The starting design is an 82-residue helical minibinder directed at structural protein P5 from Photobacterium.

Target sequence: MNKNDAPRGIRNNNPLNIEFSTRNNWRGQVGSDGRFCIFQDDKFGFRAAARVLRSYQKRGINTIQSIVHTFAPSHENDSDHYANMVAKWSGYDKNKMLDVRNDDVAAKVIKAMARMEVGHKYTIGEVMEGVKLA

Starting binder sequence: SAEELARRFRELAETFSSKNEADKTRVFELMAAMKYAMSQEEYRRVIEEGAKKNPGMKSTVLFFAAKDFDRADYEELKRRLR

Structure prediction before any mutation:
Amino acid sequence: MNKNDAPRGIRNNNPLNIEFSTRNNWRGQVGSDGRFCIFQDDKFGFRAAARVLRSYQKRGINTIQSIVHTFAPSHENDSDHYANMVAKWSGYDKNKMLDVRNDDVAAKVIKAMARMEVGHKYTIGEVMEGVKLA
Amino acid sequence: SAEELARRFRELAETFSSKNEADKTRVFELMAAMKYAMSQEEYRRVIEEGAKKNPGMKSTVLFFAAKDFDRADYEELKRRLR
């Protein structure tokens, strides 16, 4: 499958499906598809995700459970499942208070969230390339 | 293969329970694989068929599919599953 046929987040270099907003001008953002940001490279999508999680932490949203319910709200059961999978894949308990100012912590959570968002397992190194720029 | 993934999704639709976390994980795993293995049109057809066969799977399918389609196609999928 070429990139033009890939899932939306892959086509957009936006592995976390960061929504476009006129209030934001993310580093490496080159446009939008009408709903989601388009980045020049995946690392800028990961950088934006790290900035989002750190903004959440400033608001007291710092557990996987609360992060996921803020990021991907839906019926409680489906967002709960998303959070359960992120906890499993990141290795953190769903209700553990996290410090996402720590790049390793942010990268593990973001890697798991990207897998949920676009169905692709990025390496921790790929994710860290963006997280370290945040 | 695309055909094998579609077969597995149809089989899962027969037994899916929204109260079973393993079933939700399997829906996610199959949808993630299918979106890379088949055209977007075939992917839409397969997930729609499964959600029609098992209405209890509808919300889970729509949750995982919400960002796979442009807005018009997603709204049409929702309408067809109503």
């Amino acid at each position: 499958m070429n990139k033009n046929d890939a899932p939306r987040g892959i086509r957009n270099n936006n592995p976390l499906n960061i929504e476009f907003s006129t209030r934001n001008n993310w580093r490496g953002q080159v446009g939008s598809d009408g709903r989601f940001c388009i980045f020049q490279d995946d690392k800028f999508g990961f950088r934006a995700a790290a900035r989002v999680l750190r903004s959440y932490q400033k608001r007291g949203i710092n557990t996987i459970q609360s992060i996921v319910h803020t990021f991907a709200p839906s019926h409680e059961n489906d967002s709960d499942h998303y959070a359960n999978m992120v906890a499993k894949w990141s290795g953190y308990d769903k209700n553990k208070m996290l410090d996402v100012r720590n790049d390793d912590v942010a990268a593990k959570v973001i890697k798991a969230m990207a897998r949920m968002e676009v169905g692709h397992k990025y390496t921790i190194g790929e994710v860290m390339e963006g997280v370290k720029l945040a | 293969s695309a055909e094998e993934l579609a077969r597995r999704f149809r089989e899962l639709a027969e037994t899916f329970s929204s109260k079973n976390e393993a079933d939700k994980t399997r829906v996610f795993e199959l949808m993630a694989a299918m979106k890379y293995a088949m055209s977007q049109e075939e992917y839409r057809r397969v997930i729609e068929e499964g959600a029609k066969k098992n209405p209890g799977m509808k919300s889970t399918v729509l949750f995982f599919a919400a960002k796979d389609f442009d807005r018009a196609d997603y709204e049409e999928l929702k309408r067809r599953l109503r």

All structures and effects here come from computational prediction of the interface, not from measurement.

The binder sits on the target mainly through helices 2 and 4. On helix 2, F28 lies against target W89 and M116, and Y36 against target P7 and G119. On helix 4, F63 meets target S74, D78 and Y82, while K67 forms a salt bridge with target E117.

## Round 1

Helix 4 takes A to D at position 66 and D to F at position 68. By the model's reckoning, the variant is a much stronger binder than the start.

D66 trades alanine's backbone hydrogen bond to target R35 for a salt bridge, and its backbone bonds to target R8. Where D68 had no stable contact, F68 rests against target P7, E117, V118 and G119 and pairs backbones with R8. Charge pairing and ring burial probably both help. This becomes the working design.

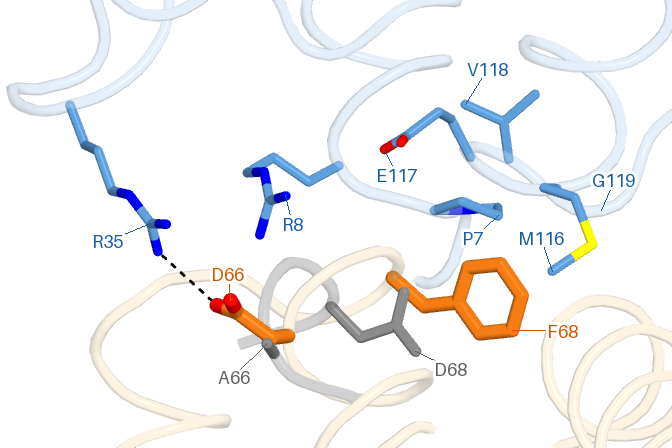
A to D at position 66 and D to F at position 68 (old side chains gray, new orange), with target P7, R8, R35 and E117 in blue. In every panel, a dashed line is a polar contact in that particular model; a bond that most other predictions lack is treated as absent in the text.

## Round 2

Helix 2 takes E to S at position 21 and K to R at position 35. These replacements produce much weaker predicted binding.

The short serine loses glutamate's hydrogen bonds to target H81 and N84, a plausible cost. Arginine adds contact with target A6 but, like lysine, sits near the positive target R11.

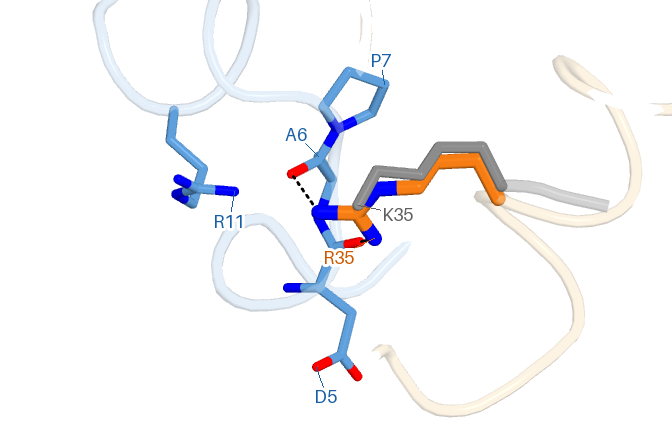
K to R at position 35, beside target D5, A6, P7 and R11.

## Round 3

With Y to M at position 36 and K to R at position 67, the binder is predicted to grip the target far worse.

M36 keeps target P7 but loses M1, G119 and tyrosine's hydrogen bond to the V118 backbone. R67 preserves the salt bridge to target E117 but leaves Y82 and M116. Either loss of fit could be responsible.

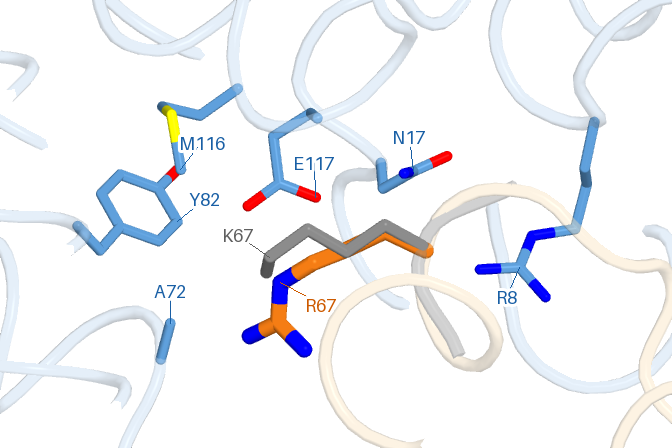
K to R at position 67, beside target Y82, M116 and E117.

## Round 4

Helix 2 takes T to W at position 25 and A to L at position 32. The model rates this variant a weaker binder than the working design.

W25 keeps target M85 and reaches W89, while L32 touches target G119 as alanine did. However, binder F28 loses target W89, and binder Y36 loses target V118 and G119, suggesting that the added bulk displaces neighbours.

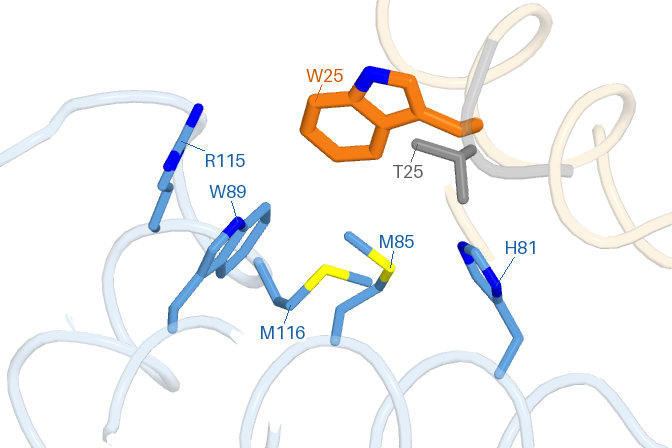
T to W at position 25, beside target M85 and W89.

## Round 5

The replacements are F to L at position 28 and F to Y at loop position 69. The computed result is weaker binding.

The smaller L28 retains target M116 but loses W89 and R115. Residue 69 keeps its backbone bond to target R8, so the missing ring at 28 is the likelier cause.

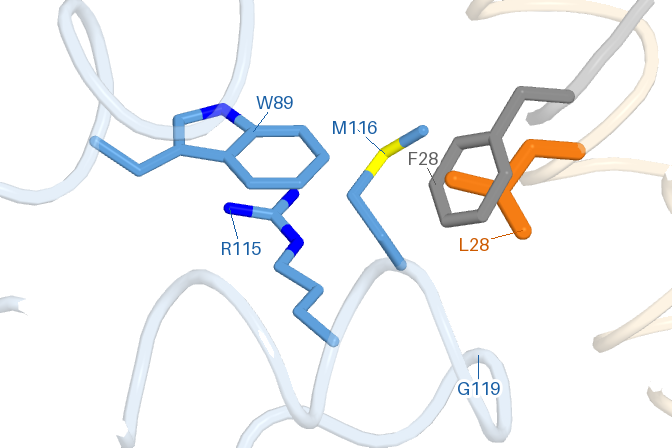
F to L at position 28, beside target W89, R115 and M116.

## Round 6

With F to P at position 63 and F to M at position 64, the modelled grip is far worse.

P63 keeps target D78 but loses S74 and Y82, and M64 keeps target M116 but loses H81. Proline may also distort helix 4, where binder D66 and K67 lose backbone bonds to the target.

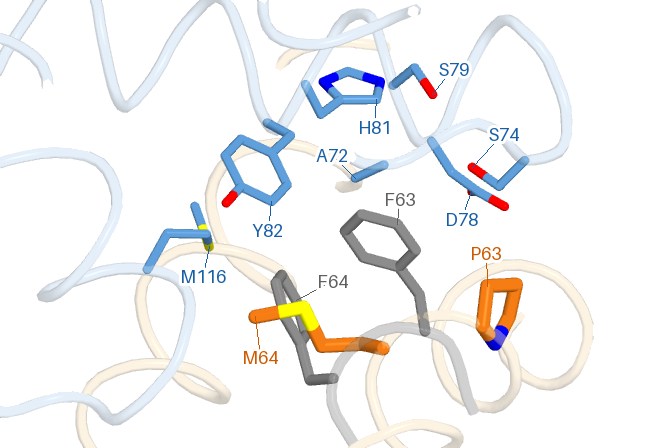
F to P at position 63 and F to M at position 64, beside target D78, Y82 and M116.

## Round 7

This round makes F to K at position 68 and F to I at position 69. The variant is predicted to be a much weaker binder.

K68 bonds to the target M116 backbone but gives up the ring's contacts with target P7 and E117 to G119. I69 retains the backbone bond to target R8, which points to position 68 as the probable cause.

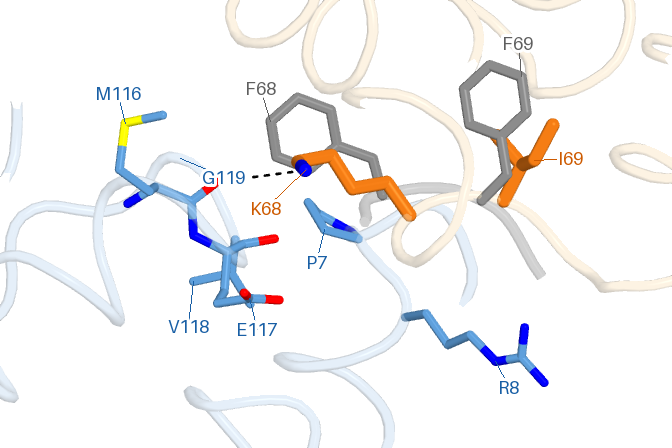
F to K at position 68 and F to I at position 69, beside target P7, R8 and M116.

## Round 8

The replacements are S to D at loop position 39 and F to Y at position 64. They leave predicted binding essentially unaltered.

Residue 39 only grazes target D5 in either form. Y64 loses target H81 but stays against M116, so the added hydroxyl appears tolerated. Neither replacement is kept.

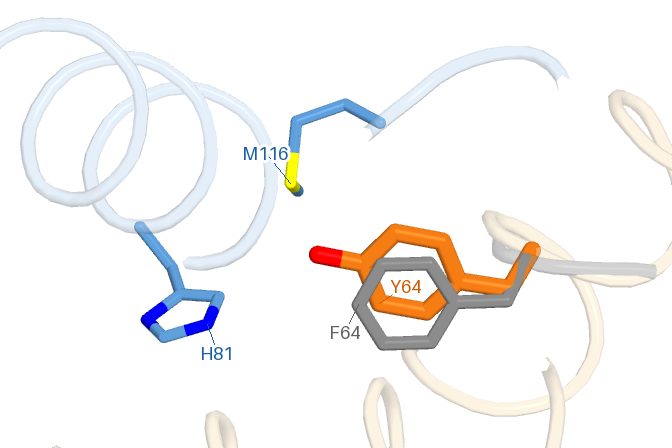
F to Y at position 64, beside target H81 and M116.

## Round 9

With K to Y at position 35 and F to Y at position 63, the binder is expected to hold the target far less well.

Previously, K35 met target D5 and P7, and F63 met target S74, D78 and Y82. The variant cannot be placed reliably, so its contacts offer no explanation.

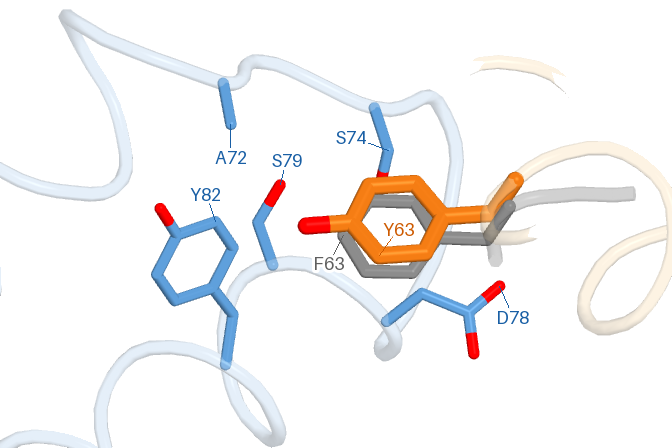
F to Y at position 63, overlaid on the earlier pose beside target S74, D78 and Y82.

## Round 10

This round makes Y to I at position 36 and T to K at position 60. By the model's estimate, the variant binds much more weakly.

On helix 4, threonine only brushed target D78, whereas K60 forms a salt bridge with it and bonds to target H81. I36, however, keeps only target M1. Losing tyrosine's packing and hydrogen bond may outweigh those gains.

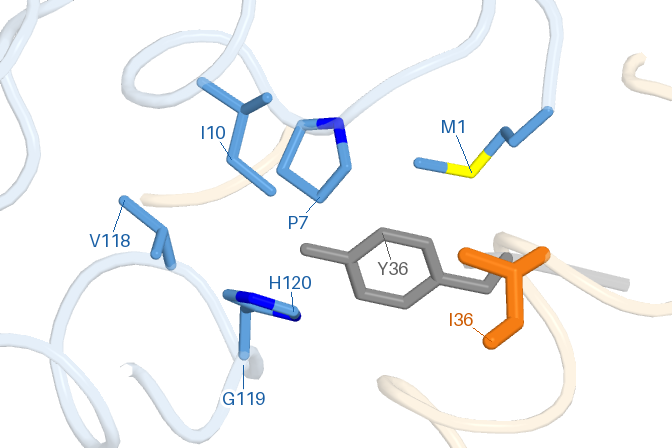
Y to I at position 36, beside target M1, P7, V118 and G119.

## Round 11

The replacements are E to L at position 21 and F to M at position 63. They produce far weaker computed binding.

Leucine's side chain cannot supply glutamate's hydrogen bonds to target H81 and N84, and methionine removes the ring beside target Y82. With no dependable pose, the cause remains uncertain.

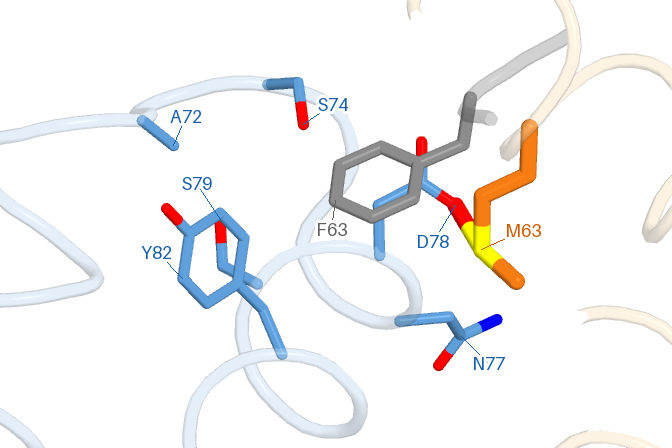
F to M at position 63, beside target S74, D78 and Y82.

## Round 12

With Q to R at position 40, in helix 3, and F to L at position 69, the binder is predicted to grip better.

Before and after, both positions hydrogen-bond through their backbones, 40 to target D5 and 69 to target R8. The contacts do not explain the gain. Both replacements join the working design.

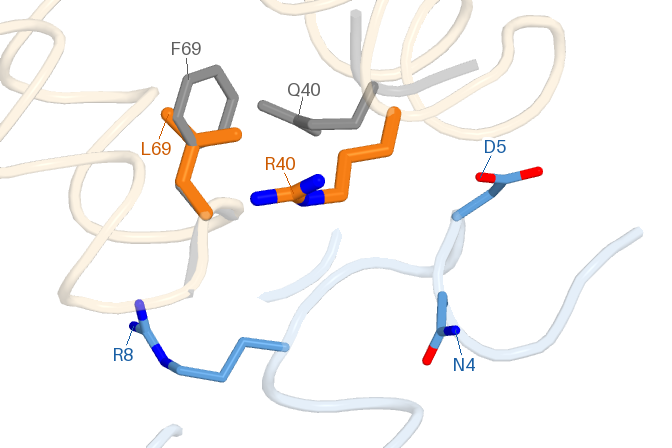
Q to R at position 40 and F to L at position 69, beside target D5 and R8.

## Round 13

Helix 4 takes S to N at position 59 and F to A at position 63. The model finds this variant about as good a binder as the working design.

N59 loses serine's marginal contact with target D78. A63 leaves target S74 and Y82 and scarcely reaches D78, suggesting that the ring at 63 is dispensable here. The working design is unchanged.

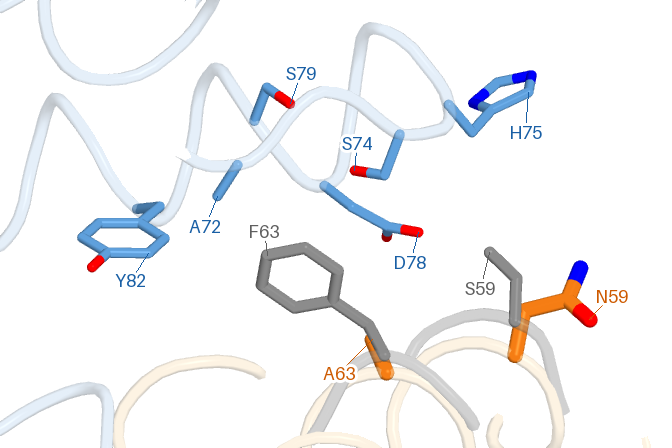
S to N at position 59 and F to A at position 63, beside target S74, D78 and Y82.

## Round 14

The replacements are F to I at position 28 and F to Y at position 63. The result is much weaker modelled binding.

I28 touches target M116 and G119 but, like leucine earlier, misses W89 and R115. Y63 keeps only target D78. Since alanine was tolerated at 63, the lost ring at 28 or a poorly accommodated hydroxyl seems likelier to matter than lost packing at 63.

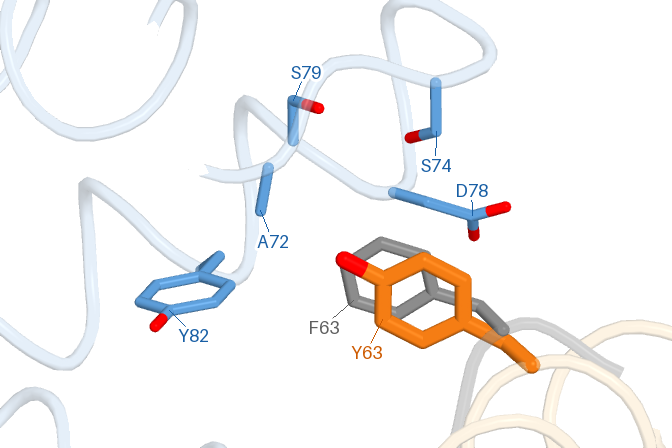
F to Y at position 63, beside target S74, D78 and Y82.

## Round 15

With F to Q at position 64 and R to P at position 71, the predicted grip improves.

Q64 exchanges packing against target M116 for a hydrogen bond to its backbone. On helix 5, R71 had no lasting contact, whereas P71 nestles against target D33, R35 and F36. Removing a positive charge near target R35 may also help. Both replacements are carried forward, though their contributions cannot be separated.

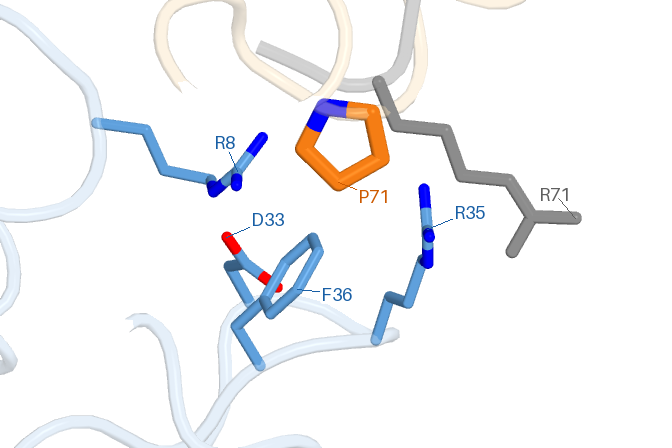
R to P at position 71, beside target D33, R35 and F36.

## Round 16

This round makes K to L at position 35 and K to M at position 67. The variant is computed to be a much weaker binder.

No reliable pose emerges. These nonpolar side chains cannot reproduce K35's hydrogen bond to the target D5 backbone or K67's salt bridge to target E117, which may account for the decline.

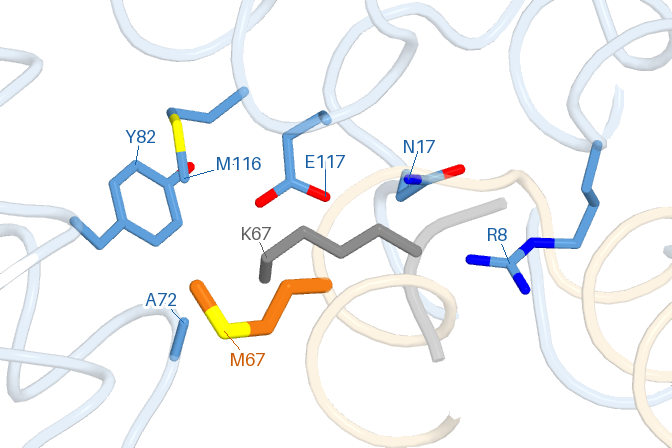
K to M at position 67, overlaid on the earlier pose beside target Y82 and E117.

## Round 17

The replacements are Y to L at position 36 and Q to W at position 64. They yield far weaker predicted binding.

L36 keeps target M1 and P7 but loses G119 and the V118 hydrogen bond. W64 lies against target Y82 and M116 without glutamine's hydrogen bond. Nonpolar contact apparently fails to compensate.

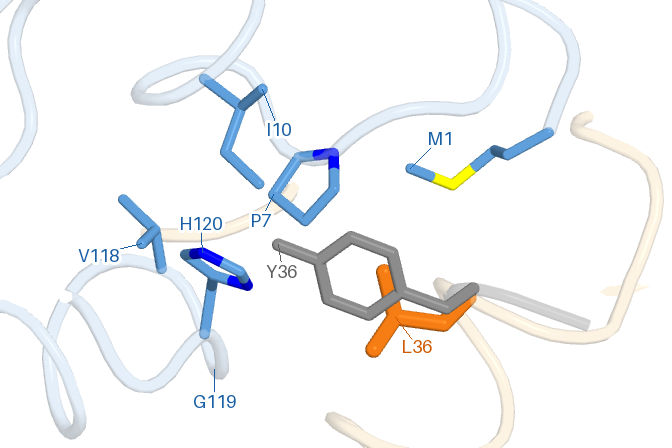
Y to L at position 36, beside target M1, P7, V118 and G119.

## Round 18

With F to I at position 68 and L to K at position 69, the binder is expected to grip far worse.

Its placement is too uncertain to read contacts. Isoleucine removes the ring that covered target E117 to G119, and lysine may be repelled by target R8, but both explanations are tentative.

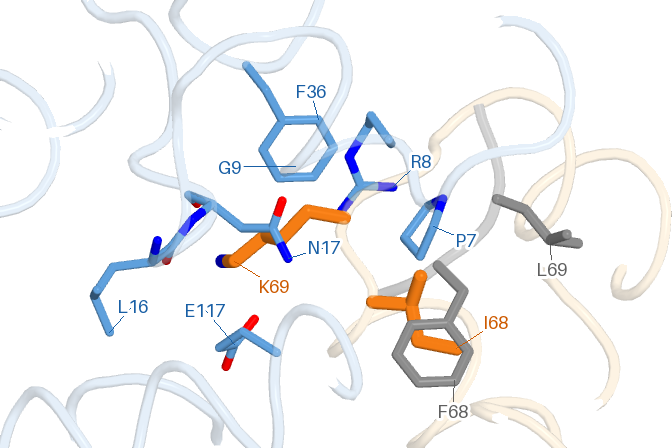
F to I at position 68 and L to K at position 69, overlaid on the earlier pose beside target P7, R8 and E117.

## The resulting design

The best design combines the replacements of rounds 1, 12 and 15 (D66, F68, R40, L69, Q64 and P71). Its interface is confidently modelled, and it is predicted to bind far better than the start.

Final binder sequence: SAEELARRFRELAETFSSKNEADKTRVFELMAAMKYAMSREEYRRVIEEGAKKNPGMKSTVLFQADKFLDPADYEELKRRLR

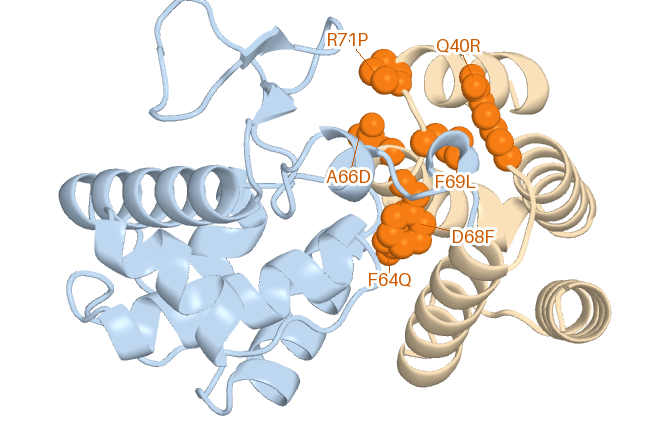
The final complex, with the target pale blue, the binder pale orange and side chains that differ from the start as orange spheres.

Because replacements came in pairs, preferences at single positions are inferences. On binder helix 4, the predictions favor an acid at 66 facing target R35, lysine at 67 pairing with target E117, and phenylalanine at 68 covering target E117 to G119. They also favor glutamine at 64, bonding to the target M116 backbone, together with proline at 71 against target D33, R35 and F36. Binder positions 40 and 69 make backbone contacts, and arginine with leucine is the preferred pair there.

On helix 2, the predictions favor phenylalanine at 28 against target W89 and M116, tyrosine at 36 bonding to the target V118 backbone and, less certainly, the hydrogen-bonding E21 and K35. They disfavor non-aromatic residues at binder positions 28, 36 and 68, added bulk at 25 and 32 together, and nonpolar residues replacing the lysines at 35 and 67. Binder position 63 appears to accept phenylalanine or alanine, while every variant with proline, methionine or tyrosine there is predicted to bind far more weakly.